Substitutions in an antibody Fv against a YopX domain protein

The target is a YopX protein domain-containing protein from Nitunavirus.

Target sequence: MIPIRVWDQQNHMMHYLSDDPVALTVTISDDSWFLGHGHYGLVTDYNSGALMLGTDQFDTGDRELTKGDRIYANDIVLQEEQAPGNPTGILKIVGIVKMLDGAWVIDTGSEAVPLFSETATNTILGDVFTTPYLTEALGCERQQKYS

Starting heavy (HC) and light (LC) chains, each numbered sequentially: VH: QVQLVQSGAEVKKPGSSVKVSCKASGYNFKTNPLHWVRQAPGQGLEWIGYILPIIDLTEYNQKFKDKATITADESTNTAYMELSSLRSEDTAVYYCARIPPEPDYWGQGTLVTVSS VL: DIQMTQSPSTLSASVGDRVTITCSASSSIYNLHWYQQKPGKAPKLLIYTVNKTNSGVPARFSGSGSGTEFTLTISSLQPDDFATYYCHQQSSTPFTFGQGTKVEVK

Here is the predicted structure of the unmutated complex.
């Protein structure tokens, strides 16, 4: 089962369903969804939140905050790969994780590269909701107007 | 353990420049943002800018864009902030810091005094 | 730029008092933090993201609010709590601070 997280805009909180699957539930019906907490708790819904799928990839970098964490849609990820034949030549891309044509990619705004790579490391730098300033600074998809 | 150790106090004349250092240890310096904040004597806190070293990304408060230059040296895990064309109103304590979502940690501060 | 206005600027209180400090933003924000600062020391994070308590911070400190209005509450003031408090927004650059609230002995 693919993990799910939900951004709750009103409370400025990311909810990971794997943390408490008994207390947190997502209900999906037709063209809507909501996140609930027990019998009494609407936490957020499709109007006020964002539902995100987890990928099958994990942070393989050395950033303490995120090392070993699962990569989700809307994460901001740095991918590093050693340049061929040059131990000091690191190829770096930064972008937003999204699904494109059935595959998880890192979308830089100008190109999209596969999230999975046997020869690269992925480091989570933030996400579009909890670190929006990174999205703005990098000129990622949030600045595209009518693509 | 995380540490941010800043260079010592500086006394400078108007029109000169100063370069404040902030040496980081106990965490991966290059993959984590580092912020600079100042506090003039008896005044509140002002955010100057940050650097994310791994991608050499800097953002500045517009107020300080022509005053401050933030750089980093990944080989020494050291961030720098250079202040140019110093004036008496630049007299302040300058901090380097990690702020949320990073664990909170602040350097000890560097007093820069600008006087004739 | 998002302006952060704290109220009051200075507050006189006694040990045991319930202290409330407010912070008003010029536009809606989410990433709001509260710092404590004592003279000659660096700021210390108390509350992050409106209402989350930083590690090692006593339970008497709490935060609340949403949108443009936020509150730091000290449920029962202790001698160690006489200090200056700052709110700080991290939703949009420049990451502005409030002007500070000095809590001093009555």

All structures, and all gains, losses and ties reported here, are computed rather than measured.

What does HC p.Tyr27Thr/p.Tyr50Asn do to the starting design?

Result: Computed binding goes down sharply. HC Tyr50 rests against target Tyr133, a contact the shorter, polar Asn loses. HC Tyr27 only grazes target Glu64, so the missing ring at 50 is the likelier cause, although Tyr27 may also support its own loop.

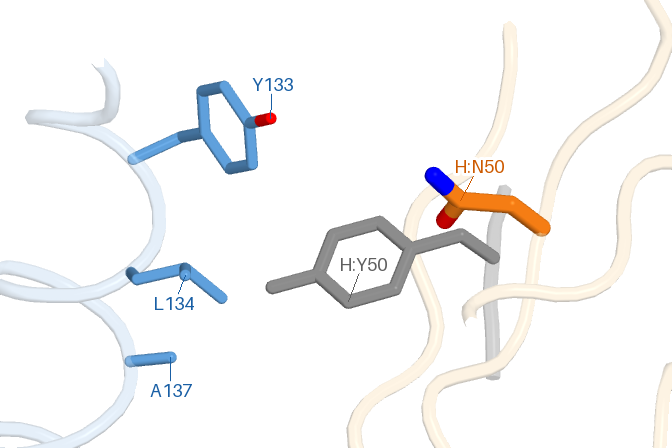
HC p.Tyr50Asn near target Tyr133, Leu134 and Ala137, with the old side chain gray, the new one orange and target residues blue. Only one of the repeated predictions is pictured each time, with dashes for its possible hydrogen bonds; the discussion ignores those that don't recur across predictions.

How does HC p.Asn28Ala/p.Asn32His/p.Pro101Glu with LC p.Asn31Ala compare?

Result: It ranks about level with the start, which remains the running best. Hydrogen bonds to target Arg63, Glu64 and Thr130 disappear, and HC Glu101 mostly loses proline's contact with target Leu65. New bonds may compensate: the HC Thr31 backbone reaches target Arg63, and HC Arg98 pairs with target Glu64.

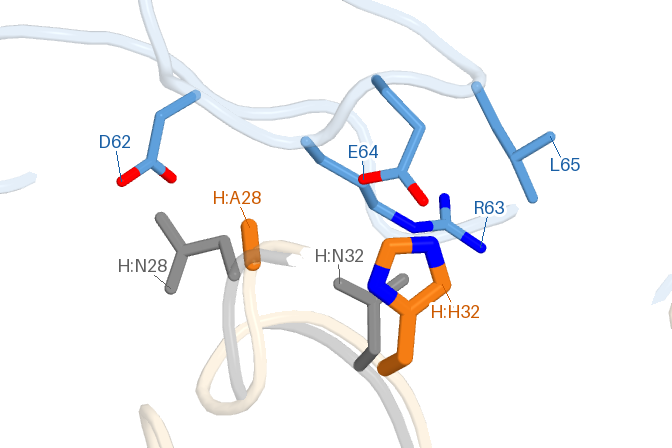
HC p.Asn28Ala/p.Asn32His beside target Asp62, Arg63, Glu64 and Leu65.

What about LC p.Tyr30Ser/p.Lys52His?

Result: The pair is computed to be favorable and becomes the running best. LC Ser30 gives up most of tyrosine's contact with target His12, which LC Val50 now meets. LC His52 lies against target Met13, where lysine had no lasting partner. Either reduced bulk or the added contact could explain the gain.

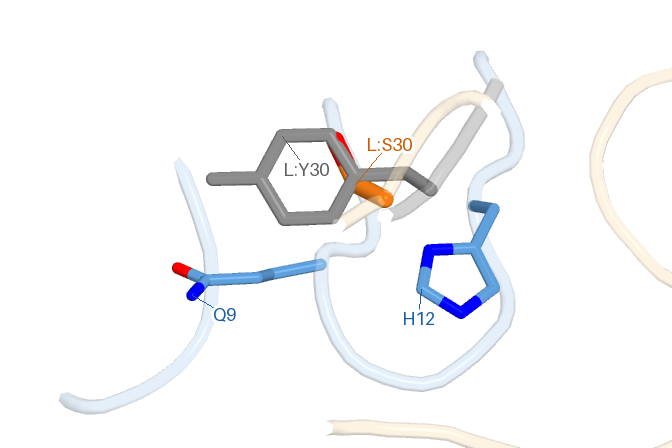
LC p.Tyr30Ser beside target Gln9 and His12.

What follows from HC p.Leu52Asp/p.Ile54Leu/p.Pro101Glu with LC p.Asn31Phe?

Result: Computed binding goes up, and all four substitutions carry forward. HC Leu52 only skimmed target Leu125 and Leu134, whereas Asp52 forms a salt bridge with target Arg63, a plausible source of the gain. HC Leu54 keeps target Leu78 but leaves Glu80, and HC Glu101 makes little contact. LC Phe31 trades a hydrogen bond for packing against target Thr130 and Thr131. The pose also shifts, further obscuring individual contributions.

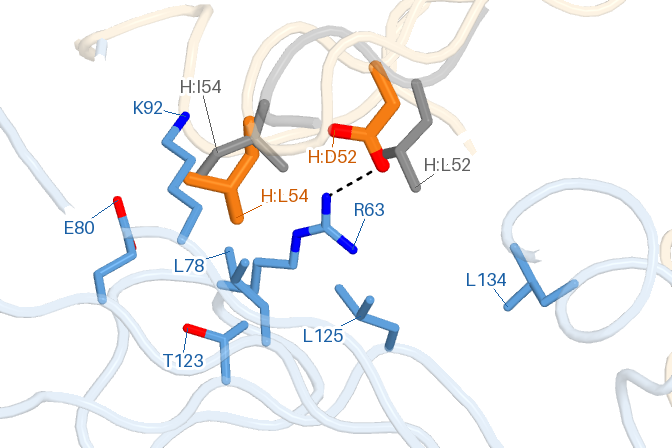
HC p.Leu52Asp/p.Ile54Leu among target residues including Arg63, Leu78, Glu80 and Lys92.

How does LC p.Ser30Ala/p.Phe31Ser/p.Ser91Tyr fare?

Result: This candidate ranks higher and takes over as the running best. Where serine hardly reached the target, LC Tyr91 lies against target His12, Thr130 and Pro132. LC Ala30 exchanges a hydrogen bond for a fit against target Trp7, His12 and Thr130, while LC Ser31 drops phenylalanine's contacts. Better filling of this patch appears to outweigh those losses.

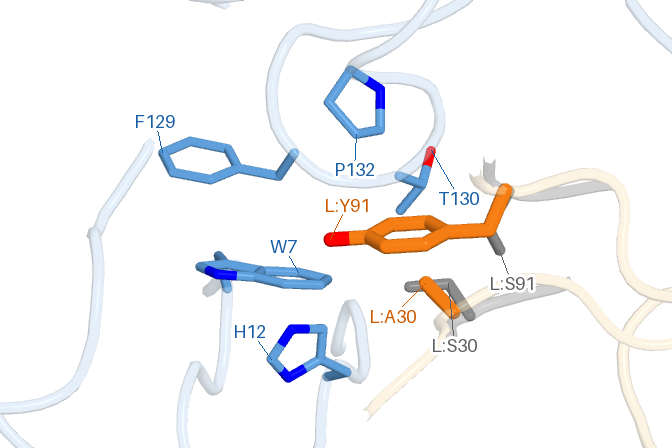
LC p.Ser30Ala/p.Ser91Tyr with target Trp7, His12, Phe129, Thr130 and Pro132.

What happens with LC p.Tyr91Val/p.Thr93Met?

Result: It is computed to be strongly unfavorable. LC Val91 only brushes target His12 and Thr130 and misses Pro132, while LC Met93 meets target Tyr133 as threonine did. HC Tyr50 also loses target Tyr133. Valine is probably too short for the space the ring occupied.

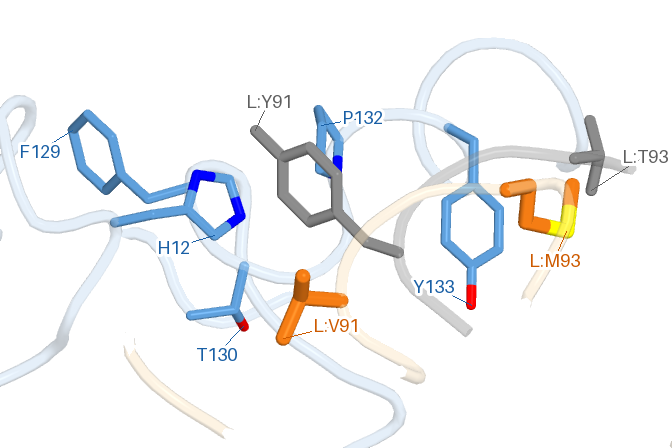
LC p.Tyr91Val/p.Thr93Met near target His12, Thr130, Pro132 and Tyr133.

Where does HC p.Thr31Lys/p.Asp52Leu/p.Leu54Ile with LC p.Ile29Leu rank?

Result: It ranks lower than the running best. HC Lys31 forms salt bridges with target Asp59 and Asp62, but the bridge from HC Asp52 to target Arg63 gives way to a leucine contact with target Leu125. HC Ile54 keeps leucine's partners, LC Leu29 has none, and the pose moves. The new charge pairs apparently cannot make up for the losses.

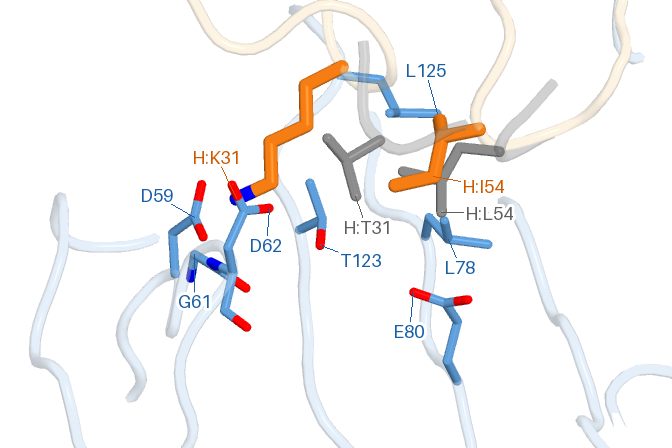
HC p.Thr31Lys/p.Leu54Ile with target residues including Asp59, Asp62 and Leu78.

And HC p.Asp52Leu/p.Leu54Ile alone?

Result: Computed binding drops steeply. Target Arg63 loses its salt bridge and its contacts with HC Thr31 and Pro33, even as HC Ile54 adds packing against target Glu80 and Lys92. The pair matters, most plausibly because aspartate holds the arginine where neighboring binder residues can reach it.

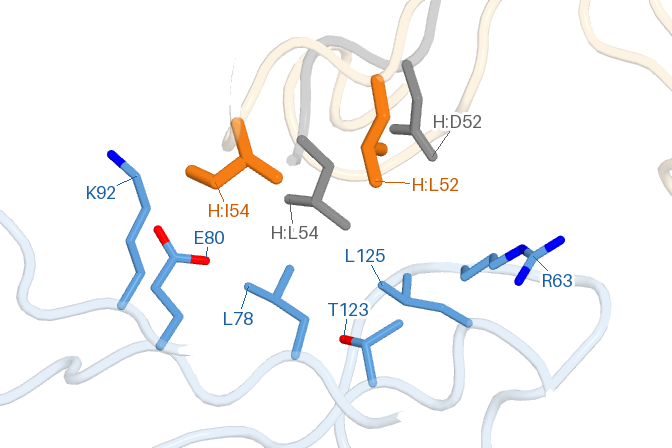
HC p.Asp52Leu/p.Leu54Ile near target Arg63, Leu78, Glu80, Lys92 and Leu125.

What is the effect of HC p.Thr31Ile/p.Arg98Val with LC p.Thr93Leu?

Result: The effect is computed to be neutral, so the running best stays. HC Ile31 keeps the hydrogen bond to target Arg63, which comes from the backbone and needs no particular side chain. HC Arg98 had only a faint contact to lose, and LC Leu93 still meets target Tyr133.

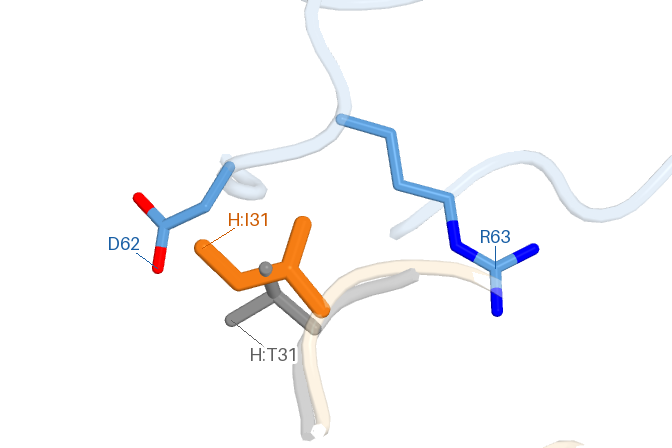
HC p.Thr31Ile beside target Asp62 and Arg63.

How about HC p.Thr31Phe/p.Leu54Ile with LC p.Ala30Ser/p.Tyr91Leu?

Result: The combination is computed to be unfavorable. HC Phe31 and Ile54 each add a contact, and LC Leu91 reaches the same target residues as tyrosine. However, LC Ser30 lacks alanine's contacts with target Trp7 and Thr130, and the backbone bond from LC Gly67 to target Asn11 disappears. The light chain may sit less snugly, but no single substitution can be blamed.

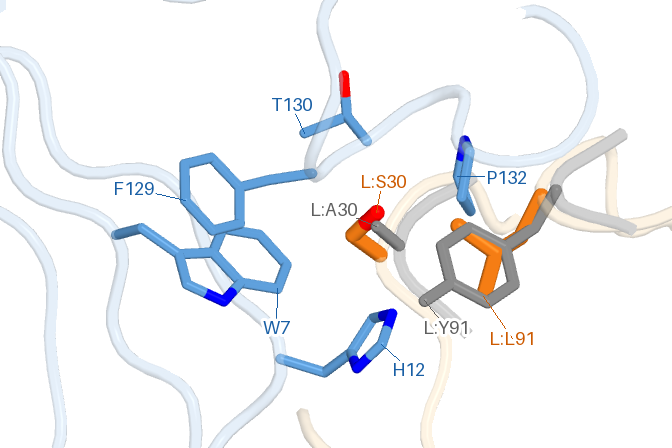
LC p.Ala30Ser/p.Tyr91Leu with target Trp7, His12, Thr130 and Pro132.

What does HC p.Asn32His with LC p.Ala30Ser do?

Result: Computed binding holds steady, and neither is kept. HC His32 turns asparagine's faint contacts into packing on target Arg63 and a hydrogen bond to Glu64. LC Ser30, here with Tyr91 present, retains alanine's partners and bonds to the target Thr130 backbone. These bonds may merely replace bonds to water.

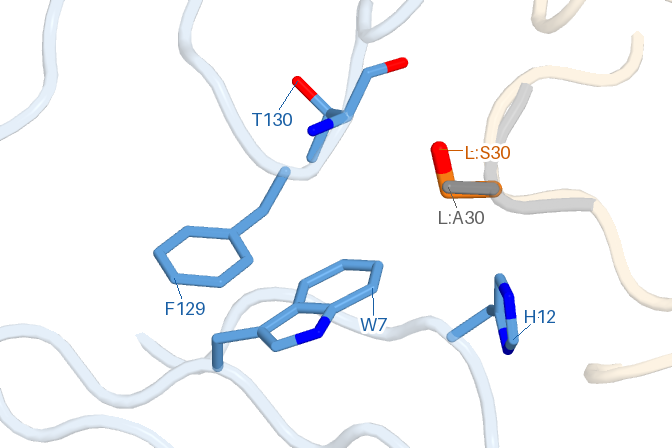
LC p.Ala30Ser near target Trp7, His12, Phe129 and Thr130.

How does HC p.Leu57Trp/p.Glu101Ser compare?

Result: It ranks about the same and is set aside. HC Trp57 extends leucine's contact with target Ala137 to Glu136, a charged residue that probably offers a large ring little reward. Either residue at HC 101 only skims target Glu64 and Leu65.

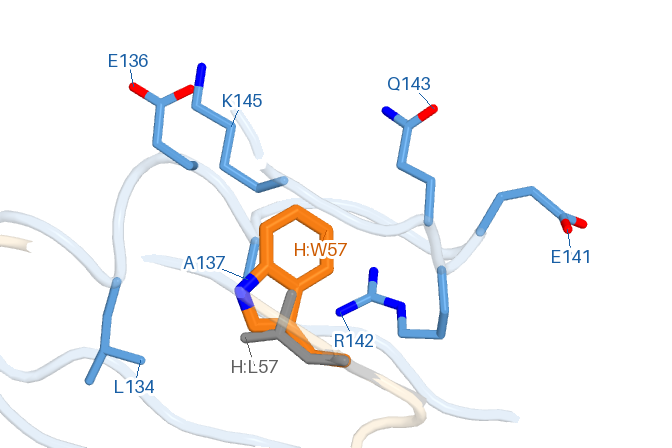
HC p.Leu57Trp near target residues including Leu134, Glu136 and Ala137.

What comes of HC p.Pro53Val with LC p.Tyr91Phe?

Result: Computed binding is essentially unchanged, and the running best stands. HC Val53, like proline, only grazes target Lys92. LC Phe91 preserves the contacts with target His12, Thr130 and Pro132, suggesting that the ring matters more than its hydroxyl.

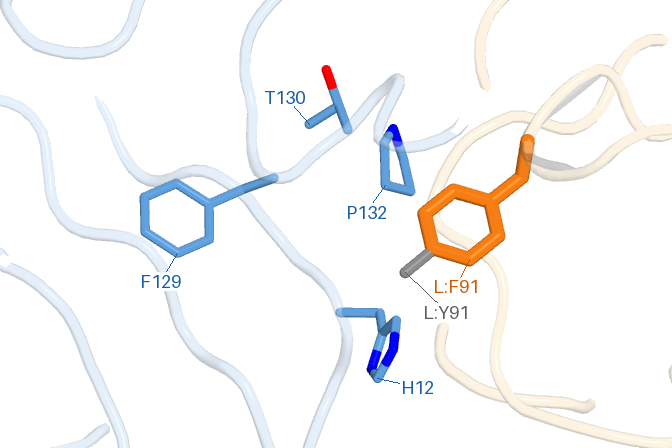
LC p.Tyr91Phe with target His12, Phe129, Thr130 and Pro132.

How does HC p.Tyr50Phe/p.Ile55Tyr with LC p.Tyr91Gln/p.Phe95Ile fare?

Result: It ranks far lower, and no reliable binding arrangement emerges, so its contacts cannot be read. The substitutions disturb three sites together: HC Tyr50 and LC Phe95 on target Tyr133, HC Ile55 among three target leucines, and LC Tyr91 on target Pro132. Crowding or lost ring contacts could be responsible.

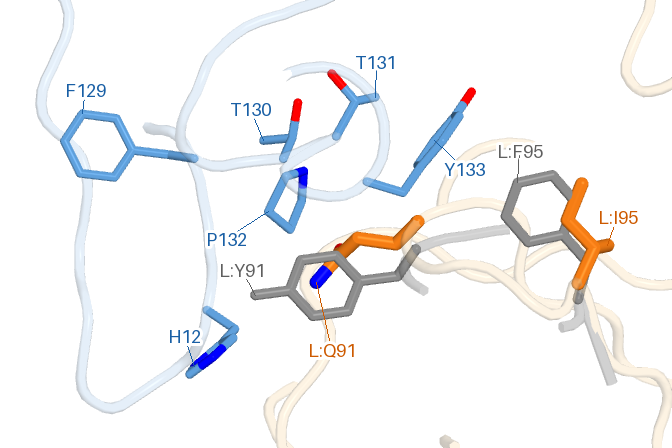
LC p.Tyr91Gln/p.Phe95Ile laid onto the running best's pose, near target His12, Thr130, Pro132 and Tyr133.

The best design overall is the fifth candidate, which ranks far higher than the start and has a confidently predicted interface. It carries HC p.Leu52Asp/p.Ile54Leu/p.Pro101Glu and LC p.Tyr30Ala/p.Asn31Ser/p.Lys52His/p.Ser91Tyr.

Final sequences: VH: QVQLVQSGAEVKKPGSSVKVSCKASGYNFKTNPLHWVRQAPGQGLEWIGYIDPLIDLTEYNQKFKDKATITADESTNTAYMELSSLRSEDTAVYYCARIPEEPDYWGQGTLVTVSS VL: DIQMTQSPSTLSASVGDRVTITCSASSSIASLHWYQQKPGKAPKLLIYTVNHTNSGVPARFSGSGSGTEFTLTISSLQPDDFATYYCHQQYSTPFTFGQGTKVEVK

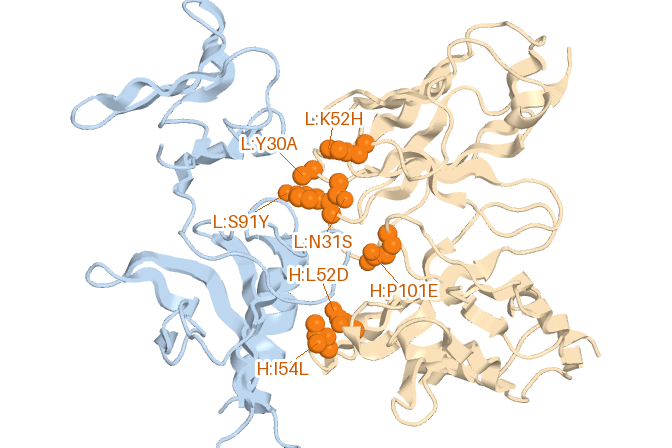
The final complex, with the target pale blue, the binder pale orange and side chains that differ from the start as orange spheres.

What does this target want from a binder?

The predictions favor aspartate at HC 52 facing target Arg63, with leucine at HC 54 and isoleucine at HC 55 against the patch around target Leu78. They favor tyrosine or phenylalanine at LC 91 against target His12, Thr130 and Pro132, and a small alanine or serine at LC 30 by target Trp7. The aromatic HC Tyr50 and LC Phe95 on target Tyr133 appear worth keeping, while HC 31, 57 and 101 and LC 93 seem more tolerant. The predictions argue against restoring leucine and isoleucine at HC 52 and 54, against shrinking the rings at HC 50 or LC 91, and against assuming that extra contacts alone improve a design.